Nanobody designs against a YafQ family toxin

The target is a type II toxin-antitoxin system YafQ family toxin from Lacticaseibacillus, possibly one domain of it.

Target sequence: MSLLKLKYTHSAKKQLKKINLSSEDKDCLEKCLDSLCVGKELPKRYHDHSLSGNWINHREFHLRPNLLVIYSIDGEELILTVVAVGRHHNLLGI

Starting nanobody, numbered sequentially along the chain: EVQLVESGGGVVQPGGSLRLSCVASRILMFSFFMAWYRQTPGNQRDWLATITRQGYTSYADSVKGRFTVSRDNAKNTVYLQMNSLRPEDTALYYCRDASESYWGQGTLVTVSS

Here is the predicted structure of the unmutated complex.
Amino acid sequence: MSLLKLKYTHSAKKQLKKINLSSEDKDCLEKCLDSLCVGKELPKRYHDHSLSGNWINHREFHLRPNLLVIYSIDGEELILTVVAVGRHHNLLGI
Amino acid sequence: EVQLVESGGGVVQPGGSLRLSCVASRILMFSFFMAWYRQTPGNQRDWLATITRQGYTSYADSVKGRFTVSRDNAKNTVYLQMNSLRPEDTALYYCRDASESYWGQGTLVTVSS
């Protein structure tokens, strides 16, 4: 049973449409988000970790080596929000 | 820094029960979820259960109805009550603070006749 309600920002939805993920990547994304929504750790290959600086209180994982998913969790409202999806350089500016 | 210490493991017969404890050293770092995992040699850690700060719970299908996670915020402790234990429940059991990816050292549970 999910513990978190999954939401997407407007910009994350636009980014996902532009990227046009393969069926395999869409399935992987869904499974990753389902795991996060029950508080289950992602497999190590996704490199899930906290961000800092301009992205304080956000986390990211690598759906693919150069394709990041940035998300946040509101522990009081129990909401997981996908905030951004894109290439490393485009999202993190380096 | 958060330190997590699991305890309560031991040897029990099939059908038996054990209660595991996980004590966290710093309450202020206790942000979203506490979770229990287990690991057998040569295998990945298996997620078992998660409890939120508010007390909401979720369970893996393999343990649903047999295991219960609970918490005592005053003691900064999370528990795993394990009932109707089976030989396949033999494993090293870990607690985890999912928000910071901290792990304990584990406590060994052995279920054998």

Every structure and outcome here is predicted by computation, and binding was never measured.

The first design changes the nanobody's Ser58 to Ala and Glu100 to Lys, and ranks better than the start. In CDR2, Ala58 gives up serine's hydrogen bond to the target's Met1 backbone but still lies against target Leu3 and Val38, greasy neighbours that suit a methyl group. Position 100, in CDR3, stays clear of the target. Neither substitution can be credited separately, and both enter the incumbent.

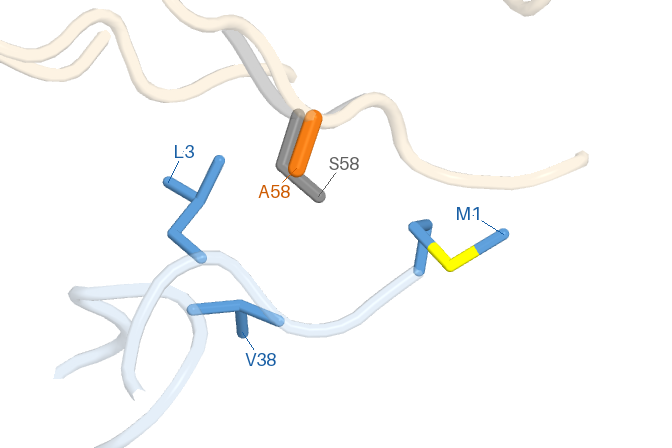
Ser58 to Ala beside target Met1, Leu3 and Val38, with the old side chain gray, the new one orange and target residues blue. Here and below, any dashes link polar atoms that lie close in one sampled model; only those that persist from model to model count as bonds in the text.

Tyr56 to Arg, Thr57 to Ser and Ser99 to Val together rank worse. Arg56 keeps tyrosine's contact with target Leu78 and adds Leu3, while positions 57 and 99 remain marginal. The contacts don't explain the decline, and the incumbent stays.

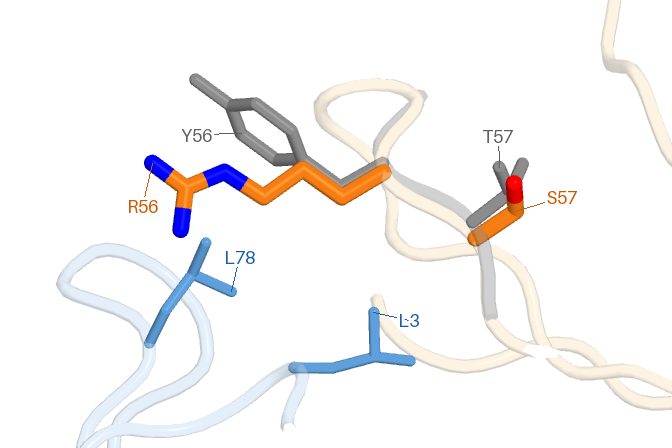
Tyr56 to Arg and Thr57 to Ser, with target Leu3 and Leu78.

Combining Gln54 to Asp with Ser99 to Val gives a worse ranking. Gln54, in CDR2, hydrogen-bonds to the backbone of target Gly75 and Glu76 and leans on Leu78; Asp54 does none of this. A shorter, acidic side chain is plausibly ill suited to a loop bearing a glutamate. Val99 reaches target Ile73, but the pair is dropped.

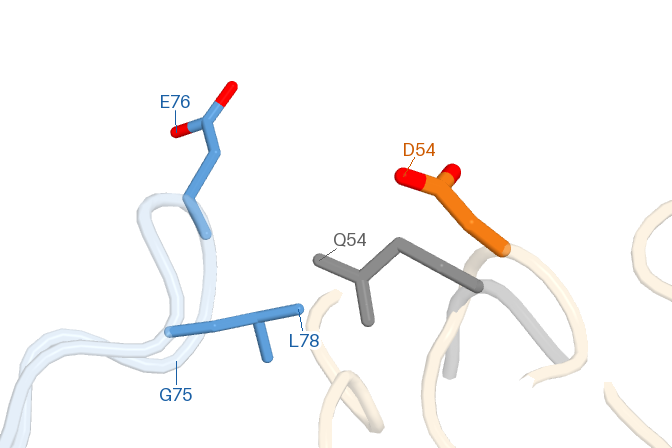
Gln54 to Asp near target Gly75, Glu76 and Leu78.

With Phe33 to Tyr, Arg53 to His and Ser101 to Arg, the design ranks about the same, so the incumbent stands. The CDR1 ring at 33 shifts from target Leu4 and Ile73 to Gly39. His53 trades the salt bridge to target Glu76 for a backbone hydrogen bond and contact with Glu76 and Leu78, while Arg101 is out of reach. The nanobody's Gln54 loses its hydrogen bonds and Tyr37 gains one, so gains and losses may cancel.

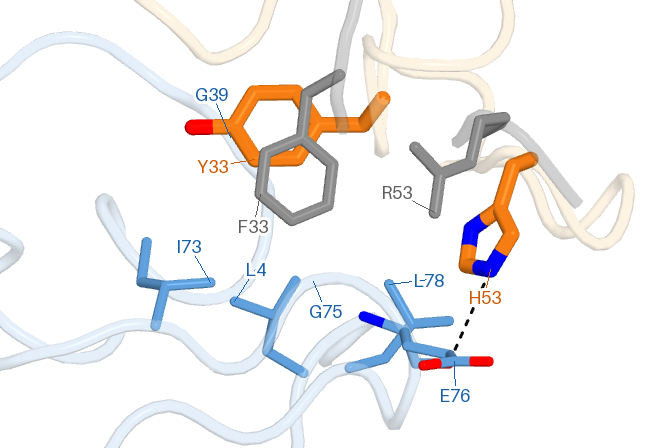
Phe33 to Tyr and Arg53 to His, with target residues including Leu4, Gly39, Ile73 and Glu76.

Phe33 to Val on its own ranks far worse, and the nanobody can no longer be placed reliably. The ring rests against target Leu4 and Ile73 in the incumbent, and in this background a small valine presumably cannot replace that hydrophobic support.

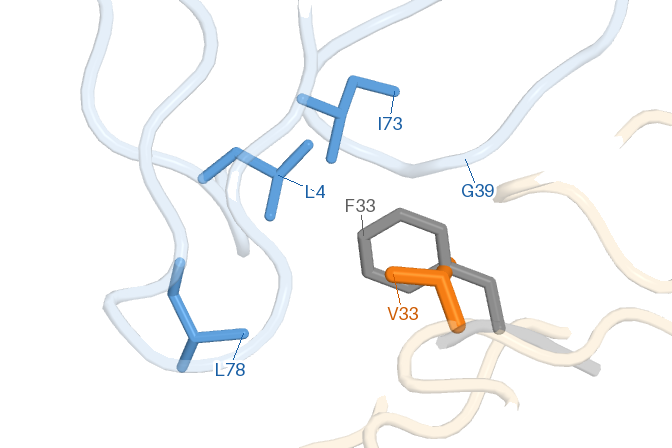
Phe33 to Val among target Leu4, Gly39, Ile73 and Leu78.

Next come Thr50 to Ile and Arg96 to His, which rank far worse and leave the binding geometry uncertain. In CDR2, Thr50 touches target Leu3 and Val38 and hydrogen-bonds to the Val38 backbone; in CDR3, Arg96 forms a salt bridge with target Glu41. Isoleucine lacks the hydroxyl, and histidine is shorter and mostly neutral, so either could be responsible.

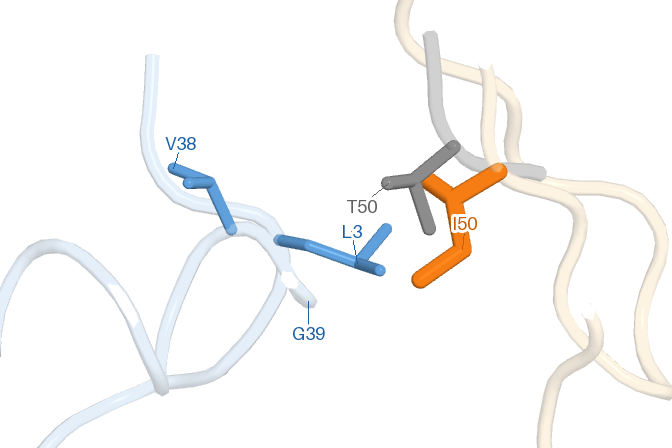
Thr50 to Ile beside target Leu3, Val38 and Gly39.

A design carrying Thr50 to Trp, Thr57 to Met and Arg96 to Asn ranks far worse, with no trustworthy placement. Tryptophan may crowd the site against target Leu3 and Val38, asparagine has no charge to offer Glu41, and methionine replaces a peripheral residue. Because 50 and 96 again change together, their roles cannot be separated.

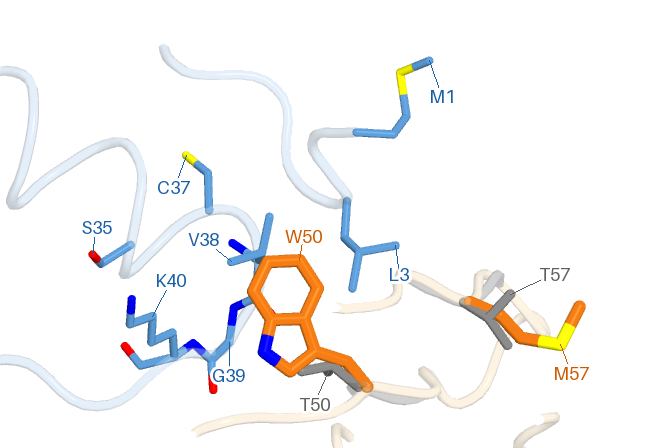
Thr50 to Trp and Thr57 to Met, laid onto the earlier design's pose near target residues including Leu3, Val38 and Gly39.

Thr57 to Ser alone leaves the ranking essentially unchanged and is not kept. Both residues merely graze target Leu3, so the lost methyl seems unimportant. This suggests the second design's decline involved its other substitutions.

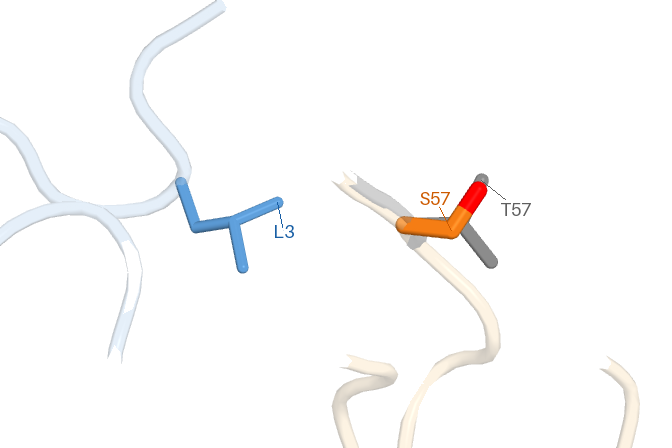
Thr57 to Ser next to target Leu3.

For Gln54 to Trp the ranking is far worse, and the predicted complex is unreliable. Glutamine's slender amide reaches the backbone of target Gly75 and Glu76 while lying along Leu78; a rigid indole is probably too bulky there.

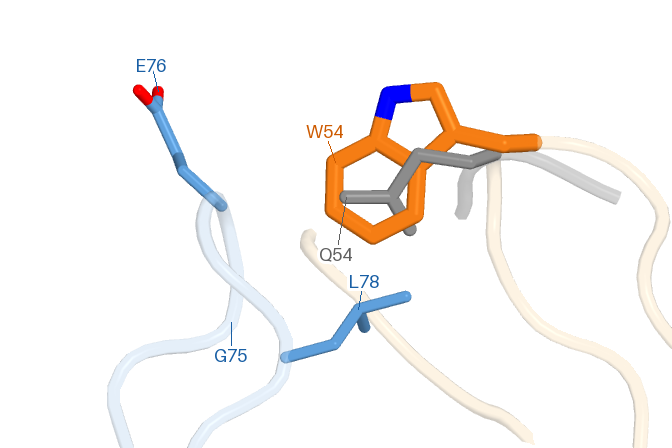
Gln54 to Trp against target Gly75, Glu76 and Leu78.

Thr52 to Val paired with Ser99 to Val ranks better, and both are carried forward. Position 52, in CDR2, still sits against target Leu3 and Leu78, now with a methyl in place of a hydroxyl, a natural match for leucines. Val99 makes a backbone hydrogen bond to target Arg59. The nanobody's Arg53 and Arg96 lose their salt bridges, which therefore seem dispensable.

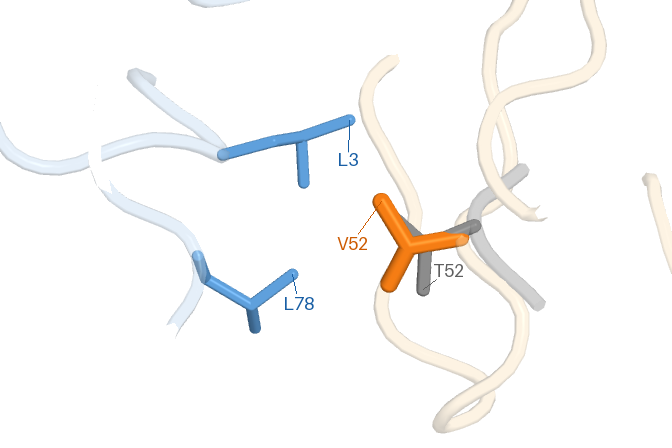
Thr52 to Val with target Leu3 and Leu78.

Phe33 to Val, Met34 to Val and Tyr56 to Arg yield a design that ranks better and becomes the incumbent. Phe33 had been contacting target Leu3, Leu4, Val38 and Gly39, whereas Val33 only brushes Leu4 and Leu78; position 34 stays off the interface. Arg56 leaves target Leu78 to lie along Leu3 and hydrogen-bond to its backbone. The nanobody's Val99 and Trp103 gain target Ile73 and Glu41, respectively, while Gln54 loses its hydrogen bonds. Val33 and Arg56 both appeared in poorer designs earlier, so their value seems to depend on the surrounding sequence.

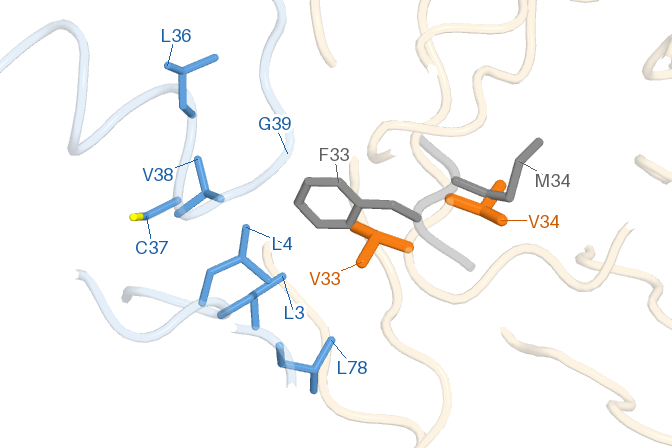
Phe33 to Val and Met34 to Val, with target residues including Leu3, Leu4, Val38 and Gly39.

Introducing Ala35 to Pro, Arg53 to Ile and Arg56 to Leu makes the design rank far worse. Leu56 cannot make arginine's hydrogen bond to target Leu3, and Ile53 loses even a light touch on Glu76. Pro35 presses on target Gly39, but the nanobody's Arg96 and Ala98 lose their hold there. Lost polar contacts and a proline-strained strand are both plausible causes.

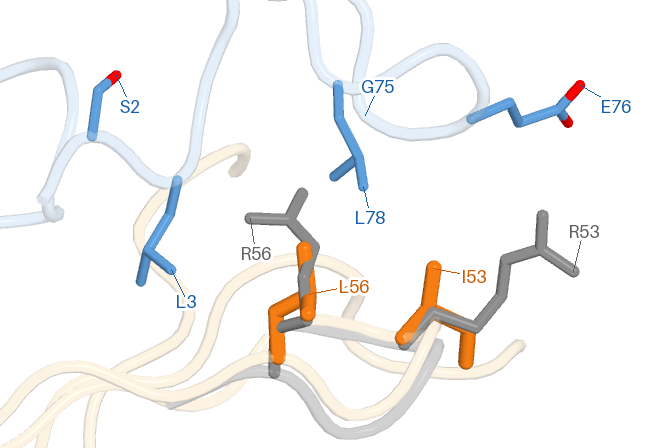
Arg56 to Leu and Arg53 to Ile, with target residues including Leu3, Glu76 and Leu78.

Reverting Val52 to Thr ranks worse, so valine stays. The contacts with target Leu3 and Leu78 persist and the two side chains are nearly the same shape, which points to a penalty for putting a hydroxyl against the leucines.

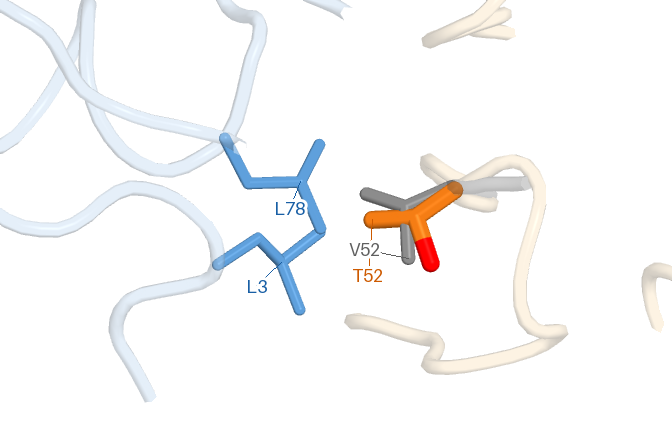
Val52 to Thr beside target Leu3 and Leu78.

Ser31 to Leu, in CDR1, ranks better and joins the incumbent. Neither residue makes lasting contact with the target, but the nanobody's Arg53 gains a hydrogen bond to the target's Glu76 backbone and Gln54 regains target Leu78. The effect is presumably indirect, perhaps a settling of the adjacent loops.

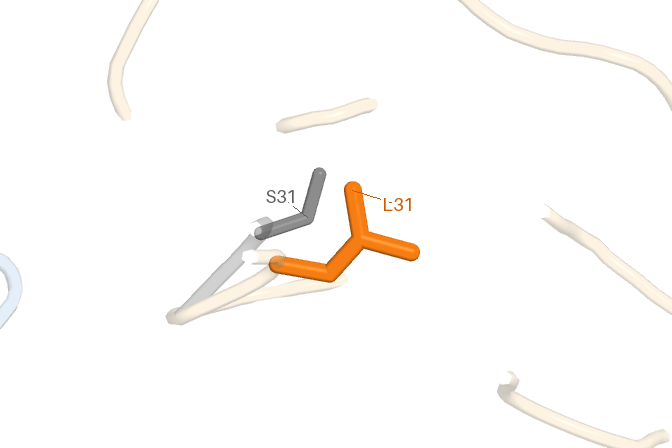
Ser31 to Leu, with no target residue close enough to be drawn.

The design with Phe32 to Leu and Ser101 to His ranks worse. Leu32 still meets target Gly75 and Glu76, and His101 adds a hydrogen bond to target Arg59, yet the contacts just gained by the nanobody's Arg53 and Gln54 disappear. The flat ring may support this edge better, though the histidine could equally be at fault.

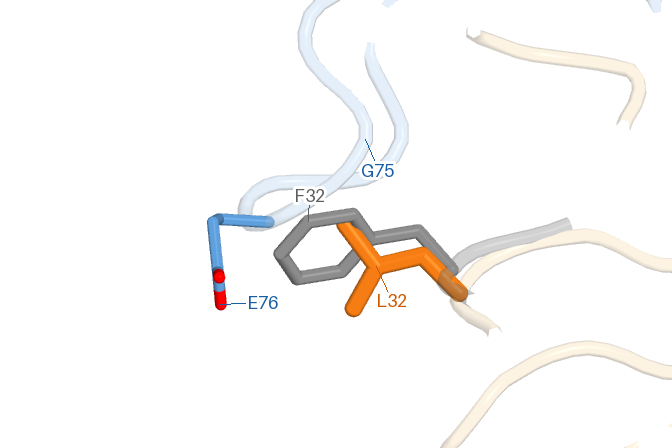
Phe32 to Leu beside target Gly75 and Glu76.

Ala98 to Gly ranks level with the incumbent and is not adopted. Without its methyl, this CDR3 position leaves target Gly39 and just skims Ile73. A new backbone hydrogen bond from the nanobody's Lys100 to target Arg59 may compensate.

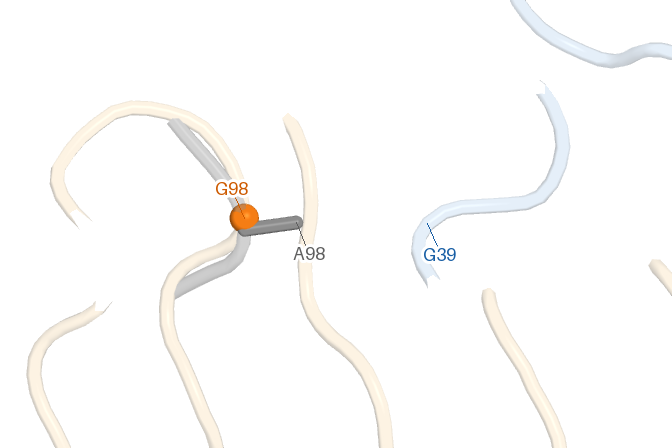
Ala98 to Gly near target Gly39.

Thr57 to Val, Ala58 to Tyr and Arg96 to Lys produce a worse ranking. Tyr58 spreads over target Met1, Ser2, Leu3 and Val38, hydrogen-bonding to the backbone of Met1 and Ser2, while Val57 is out of contact. Lys96 loses arginine's hydrogen bond to the target's Gly39 backbone and hardly reaches Glu41. That loss may outweigh anything gained at a probably mobile chain end.

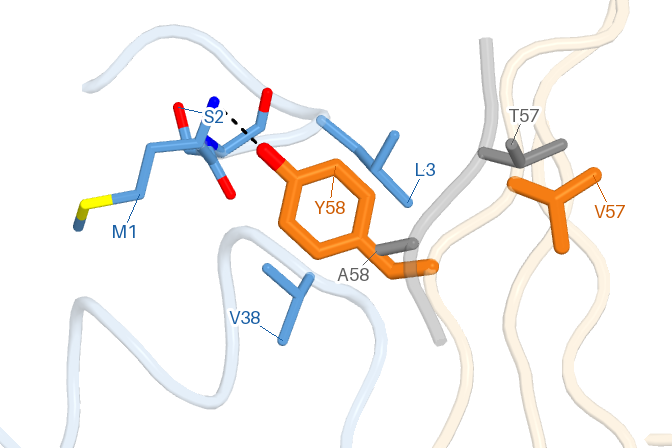
Ala58 to Tyr and Thr57 to Val, with target Met1, Ser2, Leu3 and Val38.

The best design overall carries Ser31 to Leu, Phe33 to Val, Met34 to Val, Thr52 to Val, Tyr56 to Arg, Ser58 to Ala, Ser99 to Val and Glu100 to Lys. It ranks far better than the start, with a confidently predicted interface.

Final sequence: EVQLVESGGGVVQPGGSLRLSCVASRILMFLFVVAWYRQTPGNQRDWLATIVRQGRTAYADSVKGRFTVSRDNAKNTVYLQMNSLRPEDTALYYCRDAVKSYWGQGTLVTVSS

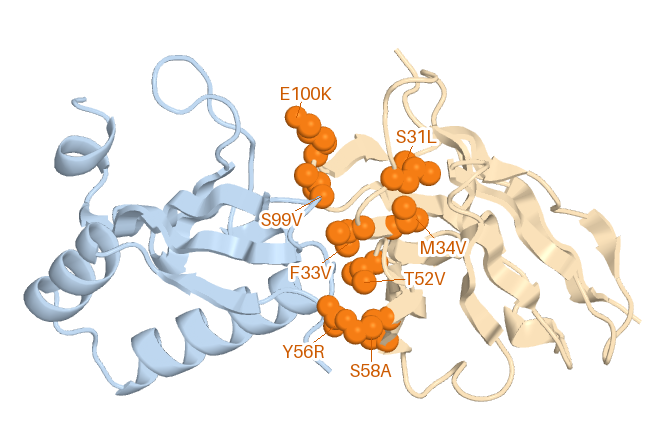
The whole final complex, target pale blue and nanobody pale orange, with side chains that differ from the start as orange spheres.

Against this target, the predictions favor compact nonpolar side chains around its Leu3 and Leu78, most clearly the nanobody's Val52, with Ala58 alongside. They also favor polar groups that reach exposed target backbone: Thr50 to the target's Val38, Arg56 to its Leu3, Arg53 to its Glu76, Arg96 to its Gly39 and Tyr37 to its Glu41. The final interface needs no salt bridge. The nanobody's Phe32 covers target Gly75 and Glu76, Gln54 lies on target Leu78, Val99 on target Ile73, and the framework's Trp47 and Trp103 on target Lys40 and Glu41. Leu31 appears to help indirectly.

The predictions argue against a hydroxyl at nanobody position 52, tryptophan at 54 and shrinking Phe33 without supporting changes. Less certainly, since these came only in combinations, they discourage aspartate at 54, proline at 35, larger residues at 50 and replacing Arg96.